Mutations in a minibinder against a cupin type-2 domain-containing protein

The target is a cupin type-2 domain-containing protein from Actinomycetota.

Target sequence: MEPQFVLFDDIRAFDLAPGVSGRPLFGEGAMLNLIEFEPGATVPSHSHEHEQLGMVLRGMQALVVDGVAHELEPFEGYVLPGGVEHSAYCGPEGALVLDVFRPVREDYRERWQVLASA

Starting binder sequence: RRIISLRDAMEERFETLKKRAEAGDPERAEELADAAYESFRKDFEESDEDRGEDLEELDEAYEEFEELAQ

Backbone model:
Amino acid sequence: MEPQFVLFDDIRAFDLAPGVSGRPLFGEGAMLNLIEFEPGATVPSHSHEHEQLGMVLRGMQALVVDGVAHELEPFEGYVLPGGVEHSAYCGPEGALVLDVFRPVREDYRERWQVLASA
Amino acid sequence: RRIISLRDAMEERFETLKKRAEAGDPERAEELADAAYESFRKDFEESDEDRGEDLEELDEAYEEFEELAQ
Repeated sequence: MEPQFVLFDDIRAFDLAPGVSGRPLFGEGAMLNLIEFEPGATVPSHSHEHEQLGMVLRGMQALVVDGVAHELEPFEGYVLPGGVEHSAYCGPEGALVLDVFRPVREDYRERWQVLASA
Repeated sequence: RRIISLRDAMEERFETLKKRAEAGDPERAEELADAAYESFRKDFEESDEDRGEDLEELDEAYEEFEELAQ
């Protein structure tokens, strides 16, 4: 794979959930996903085998794990081991969040390649 | 980081959505409220604890939002 250099604003967004979009960058062993939450948006509870790491860049993101909501401010980060069930929501002004997945979310690659921005 | 209860998280969510509906986009706020309702309902129902009052509060918050958005 050749080196890639991108501005994330140039990456086409795709919808993850109502009011939640991601701009993905796919490596061979891992990926980034730059996630934007509208105010009031929620990601429903789910799990995946992929390890997920992340950091809030703007606003506030809360992660619900084991019935407890963890509110994260900018530059606070997290590690969700594979298989951990979680849901997410954002603060009153939305959120910008950078997630890392290992291995690559191939389901996201397929959705991103098929779905066109409306 | 701050830890809050699921009930407080739910209330903050619907307060945000009510403000969006009142500020001029009730249709979009309703779409997001539907998703929020389903998400919190699942989280409360999957708890081993008795969440009956939380589920009642969720239903009331959602009903109040629906009346606002109509």

All structures and effects described here are computed predictions, and none is confirmed by experiment.

The first design has tryptophan in place of Ile4, a binder strand residue that lies against target Ala69 and Glu71 and shares a backbone hydrogen bond with Ala69. It is expected to be a weaker binder than the starting design. Tryptophan keeps the backbone bond, reaches target Met60 and hydrogen bonds to Glu71, but binder Arg1 loses contacts with target His70 and Glu76. The large ring may disturb the fit of the strand.

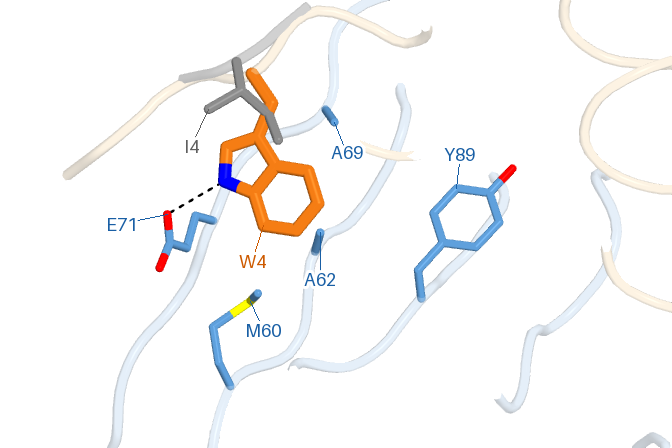
Tryptophan (orange) in place of binder Ile4 (gray), with target residues including Met60, Ala69 and Glu71 in blue. Here and below, any dashes link polar atoms that lie close in one sampled model; the text follows the consensus of the predictions, so the two can differ.

Also made from the starting sequence, the next design has leucine in place of Ala9, which touches target Tyr89 from the binder's first helix. The mutation is predicted to be advantageous, and this becomes the best design so far. Leucine contacts target Ala62 as well as Tyr89, probably filling nonpolar space that a methyl group cannot reach. Elsewhere, binder Ile3 gains contact with target Val68, while Arg1 leaves target His70 and Leu72.

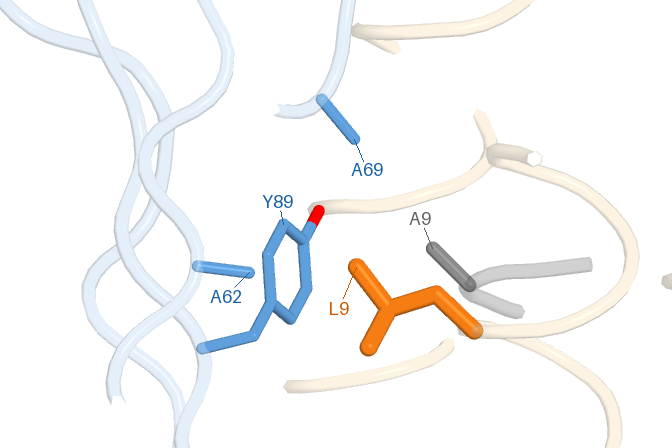
Leucine in place of binder Ala9, with target Ala62, Ala69 and Tyr89.

With Leu9 carried forward, valine is tried in place of Ser39, a second-helix residue that touches target Pro44 and hydrogen bonds to target Tyr89. A weaker binder is expected. Valine meets target Thr42, Val43, Pro44 and Tyr89, but the hydrogen bond disappears, as does one from binder Lys42 to target Ser45. A small hydroxyl-bearing side chain seems to be worth more here than wider nonpolar contact.

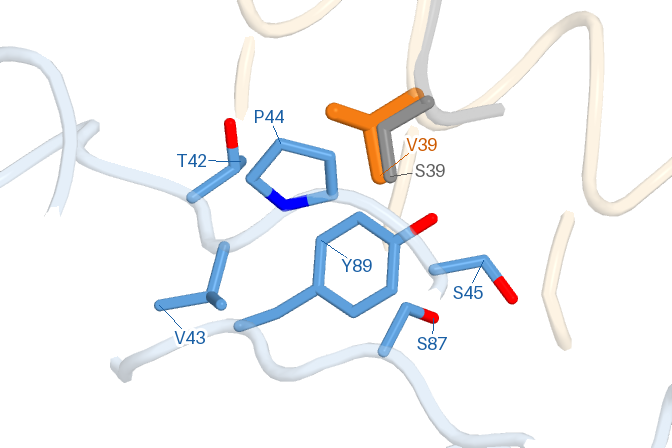
Valine in place of binder Ser39, with target Thr42, Val43, Pro44 and Tyr89.

Tryptophan in place of Ile4 is then tested alongside Leu9, where the isoleucine still rests on target Ala69 and Glu71. The mutation is predicted to be strongly damaging. The ring again reaches target Met60 and bonds to Glu71 with the backbone pairing intact, so the contacts do not explain the drop, though excess bulk remains a possibility.

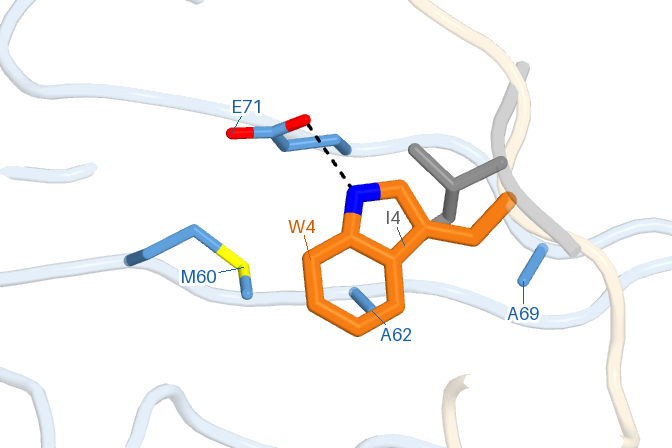
Tryptophan in place of binder Ile4, with target Met60, Ala62, Ala69 and Glu71.

Another design has arginine in place of Glu31, which touches target Pro18 from the second helix. It is expected to be a much weaker binder than the best design so far. Arginine makes no lasting contact with the target. The charge reversal may be responsible, since it adds a positive group one helical turn from binder Arg28.

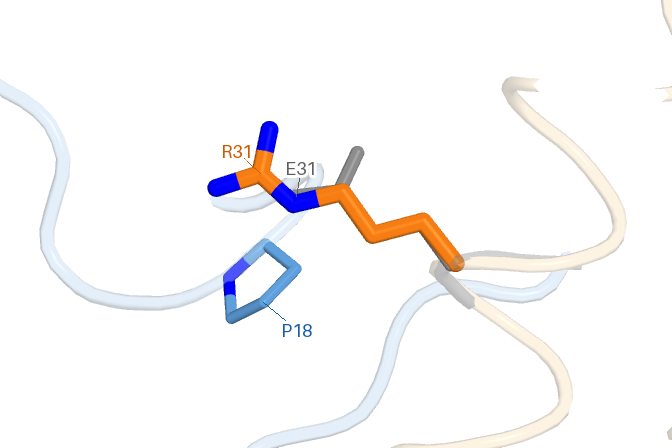
Arginine in place of binder Glu31, with target Pro18.

In the first helix, leucine is put in place of Glu12, which lies against target Pro92. This is predicted to be severely damaging. Leucine still touches Pro92, now joined by binder Thr16, while Ile4 loses contact with target Glu71. These modest shifts offer no clear explanation for so large an effect.

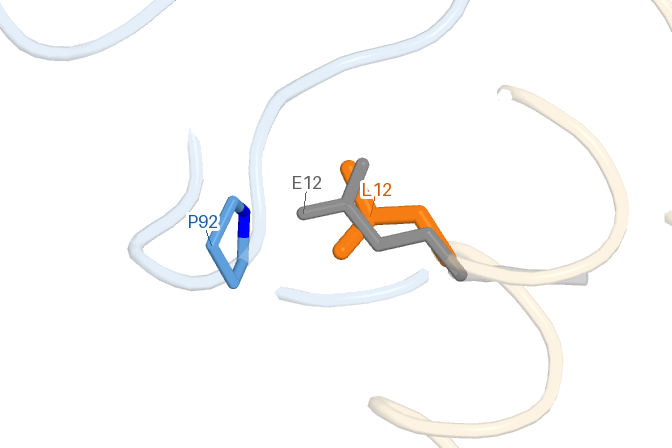
Leucine in place of binder Glu12, with target Pro92.

The next mutation is lysine in place of Arg2, a strand residue that meets target Glu71 through packing, a salt bridge and a backbone hydrogen bond. It is predicted to be tolerated, with little change, and is not carried forward. Only the backbone bond remains, suggesting that strand pairing matters more here than the salt bridge.

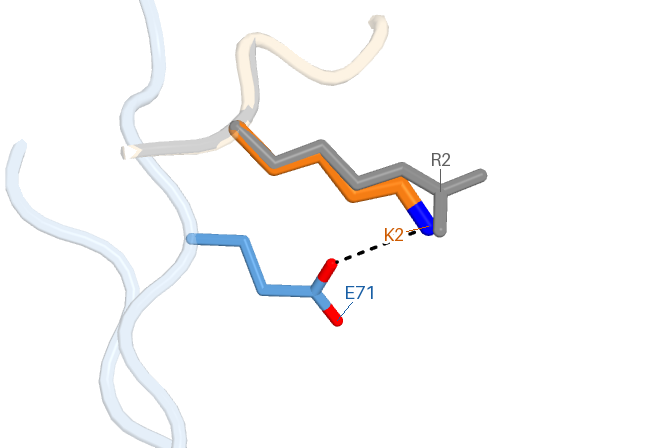
Lysine in place of binder Arg2, with target Glu71.

Proline is tried in place of Arg13, a first-helix residue that touches target Gly40 and Cys90 and hydrogen bonds to the Cys90 backbone. Binding is expected to be about the same, and the best design so far stands. Proline only grazes Gly40 and makes no bond to Cys90. Since proline also tends to strain helices, the result suggests that arginine brings little net benefit here.

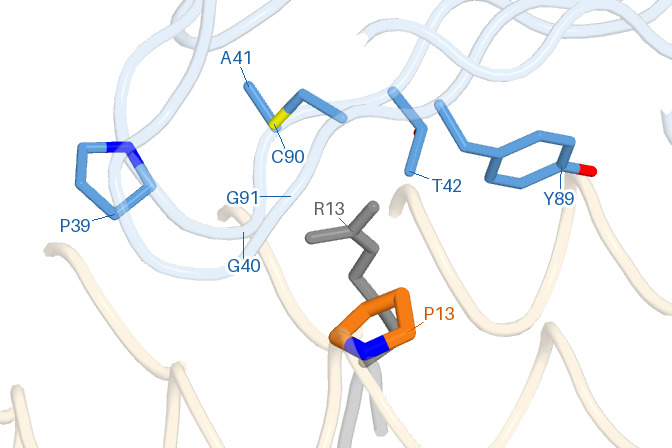
Proline in place of binder Arg13, with target Gly40, Tyr89 and Cys90.

The following design has leucine in place of Glu46, a second-helix residue that sits near the similarly charged target Glu85. A far weaker binder is expected. The complex can no longer be modelled reliably, so new contacts cannot be assigned and the cause is unclear. Removing an apparent charge repulsion evidently does not guarantee a predicted gain.

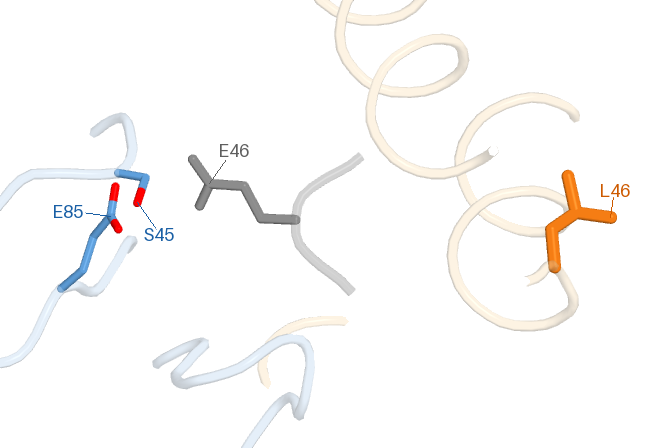
Leucine in place of binder Glu46, overlaid on the earlier design's pose, with target Ser45 and Glu85.

Valine is next put in place of Leu32, which spans the target loop residues Pro18, Gly40 and Ala41 from the second helix. The mutation is predicted to be damaging. Valine keeps Gly40 and Ala41, but both it and binder Glu31 lose Pro18, which binder Ala35 touches instead. The shorter side chain probably cannot bridge the two loops.

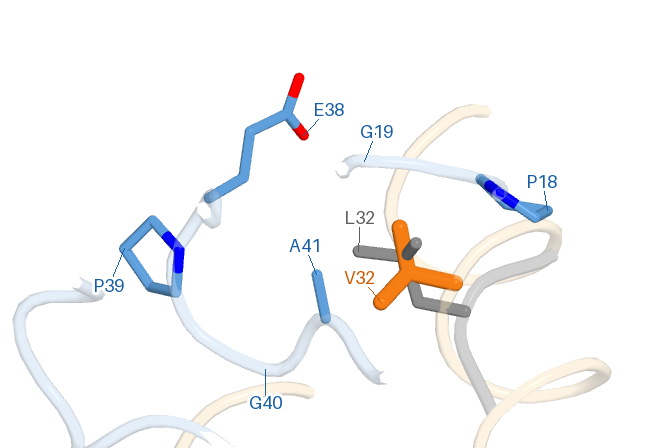
Valine in place of binder Leu32, with target Pro18, Gly40 and Ala41.

On the binder strand, glutamate is tested in place of Ile3, which rests on target Val68. The prediction is that it is tolerated without gain, so isoleucine stays. Glutamate also touches Val68, suggesting that this contact does not require a fully nonpolar side chain.

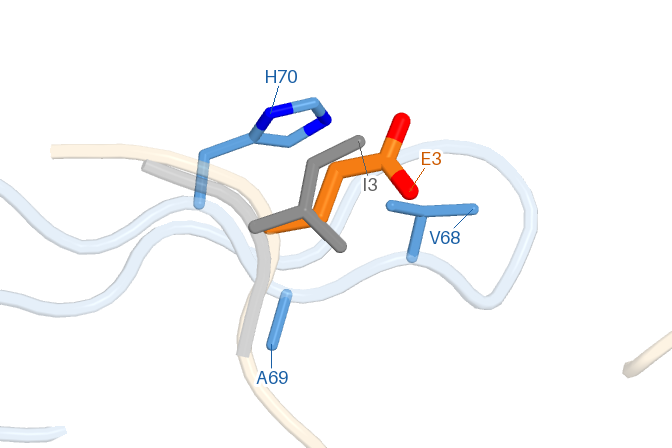
Glutamate in place of binder Ile3, with target Val68, Ala69 and His70.

Aspartate in place of Glu31 shortens an acidic side chain that touches target Pro18. This design is expected to bind about as well as the best design so far and is not adopted. Like arginine, aspartate has no persistent target contact. The difference between the two therefore points to negative charge, more than contact with Pro18, as the useful feature.

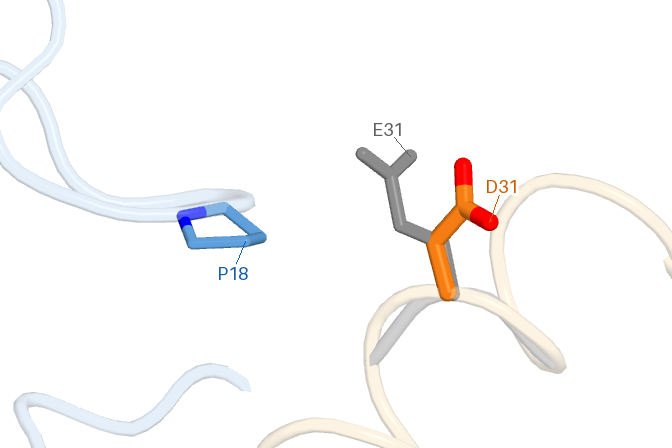
Aspartate in place of binder Glu31, with target Pro18.

Asparagine in place of Leu32 brings an amide to the position touching target Pro18, Gly40 and Ala41. The result is expected to be a much weaker binder. Asparagine hydrogen bonds to target Glu38 and keeps Gly40, but gives up Pro18 and Ala41. The polar bond apparently cannot make up for the lost nonpolar packing.

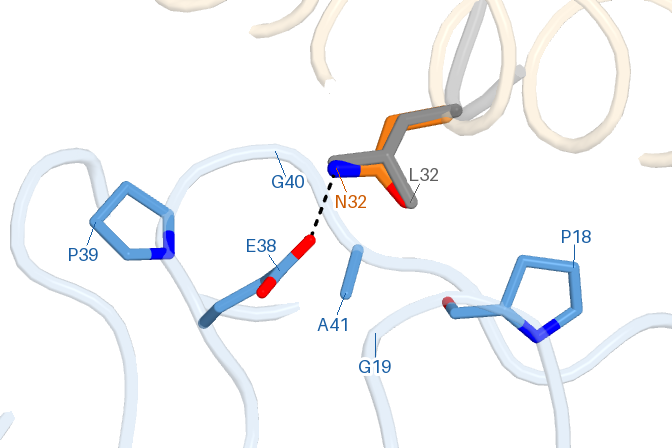
Asparagine in place of binder Leu32, with target Pro18, Glu38, Gly40 and Ala41.

Serine is then tried in place of Leu32, against the same target patch of Pro18, Gly40 and Ala41. It is predicted to be highly damaging. Serine makes only glancing contact with these residues and is probably too small and polar to cover them.

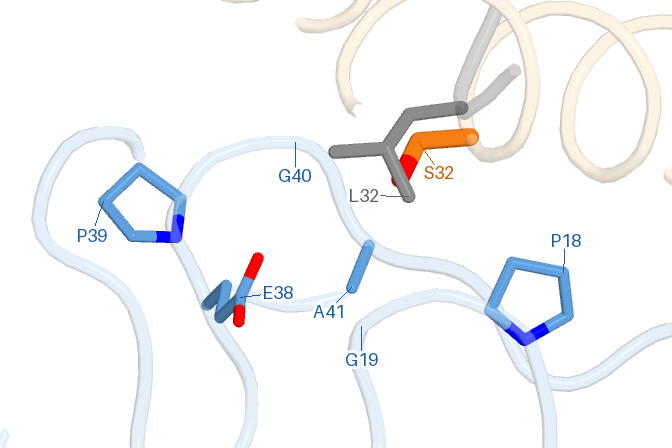
Serine in place of binder Leu32, with target Pro18, Gly40 and Ala41.

The next design has valine in place of Phe40, whose ring meets target Tyr89 from the second helix. It is expected to be a weaker binder. Valine still touches Tyr89 and the binder backbone gains hydrogen bonds to it, but Leu9 loses target Ala62 and Arg13 no longer lies against target Gly40 and Cys90. The aromatic ring may help to seat the first helix as well as contacting the target.

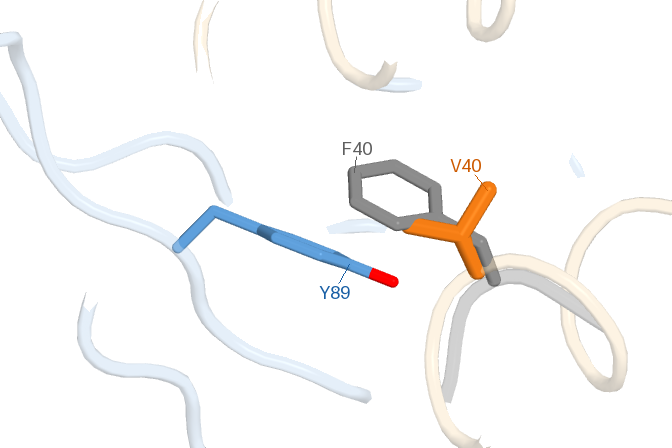
Valine in place of binder Phe40, with target Tyr89.

Alanine in place of Leu32 puts a methyl group where leucine meets target Pro18, Gly40 and Ala41. The mutation is predicted to be severely damaging. No dependable bound arrangement emerges, so contacts cannot be read, but the result fits a need for a sizeable nonpolar side chain.

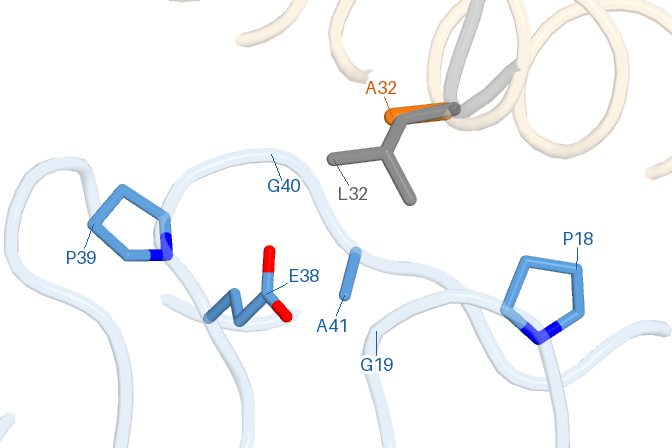
Alanine in place of binder Leu32, overlaid on the earlier design's pose, with target Pro18, Gly40 and Ala41.

Glutamine is tested in place of Arg13, which touches target Gly40 and Cys90 and bonds to the Cys90 backbone. This is expected to be a stronger binder and becomes the best design so far. Glutamine lies against target Gly40 and Tyr89 and hydrogen bonds to the backbone of target Ala41, while binder Thr16 gains target Pro92. The shorter, neutral amide may fit this loop better than arginine while supplying a bond that proline cannot.

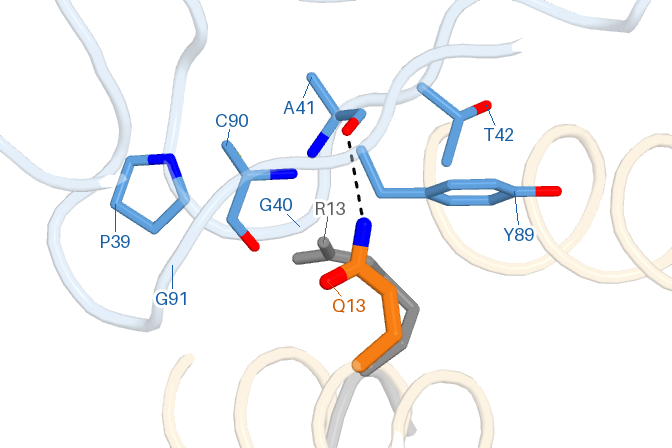
Glutamine in place of binder Arg13, with target Gly40, Ala41, Tyr89 and Cys90.

With Leu9 and Gln13 carried forward, tyrosine is put in place of Lys42, a second-helix residue that touches target Ser45 and bonds to its backbone. The mutation is predicted to be tolerated, with no clear change, and is not kept. Tyrosine contacts target Ser45 and Glu85 and hydrogen bonds to Glu85 instead, which appears to be an even trade.

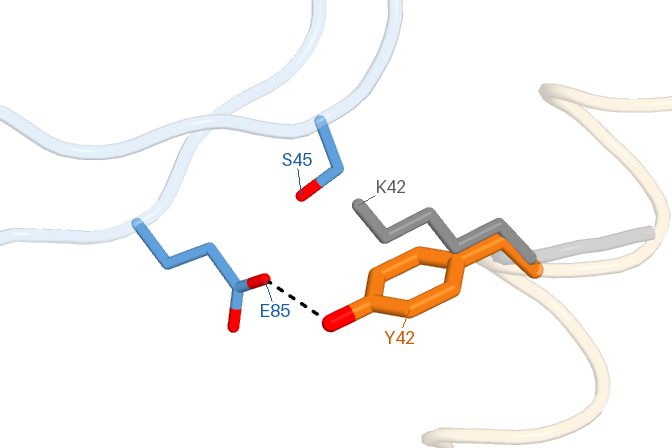
Tyrosine in place of binder Lys42, with target Ser45 and Glu85.

Arginine in place of Leu32 introduces a long, charged side chain where leucine covers target Pro18, Gly40 and Ala41. A much weaker binder is expected. Arginine keeps Pro18 and forms a salt bridge with target Glu38, but leaves Gly40 and Ala41. Glu38 already pairs with binder Arg20 and Arg28, so another partner probably adds too little to offset the lost packing.

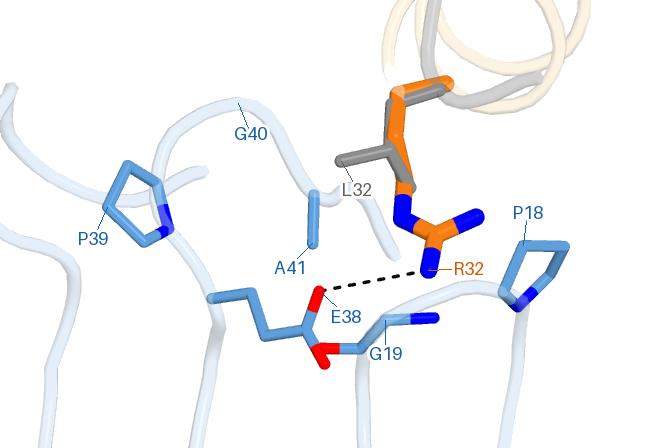
Arginine in place of binder Leu32, with target Pro18, Glu38, Gly40 and Ala41.

The best design overall has leucine in place of Ala9 and glutamine in place of Arg13. Its interface is modelled with confidence, and it is expected to be a much stronger binder than the starting design.

Final binder sequence: RRIISLRDLMEEQFETLKKRAEAGDPERAEELADAAYESFRKDFEESDEDRGEDLEELDEAYEEFEELAQ

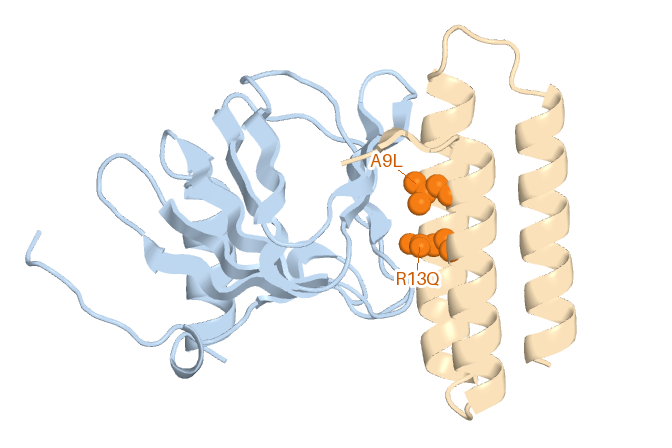
The final complex, with the target in pale blue, the binder in pale orange, and binder Leu9 and Gln13 as orange spheres.

Against this target, the predictions favor a binder that pairs a short strand with target Ala69 and Glu71 and gathers helical side chains around target Tyr89. There they favor leucine at binder position 9 to reach target Ala62, glutamine at 13 to bond to the target Ala41 backbone, a small hydroxyl side chain at 39 and an aromatic ring at 40. At binder position 32, leucine bridges target Pro18, Gly40 and Ala41 and is preferred to every smaller, polar or charged replacement tried.

The predictions also favor isoleucine over bulky tryptophan at binder position 4, an acidic residue over arginine at 31, and glutamate over leucine at 12 and 46, although the reasons are less certain. Positions 2, 3 and 42 accept the substitutions tested. What the predictions disfavor is giving up nonpolar packing at position 32 for a polar bond, or the hydrogen bond at position 39 for extra nonpolar contact.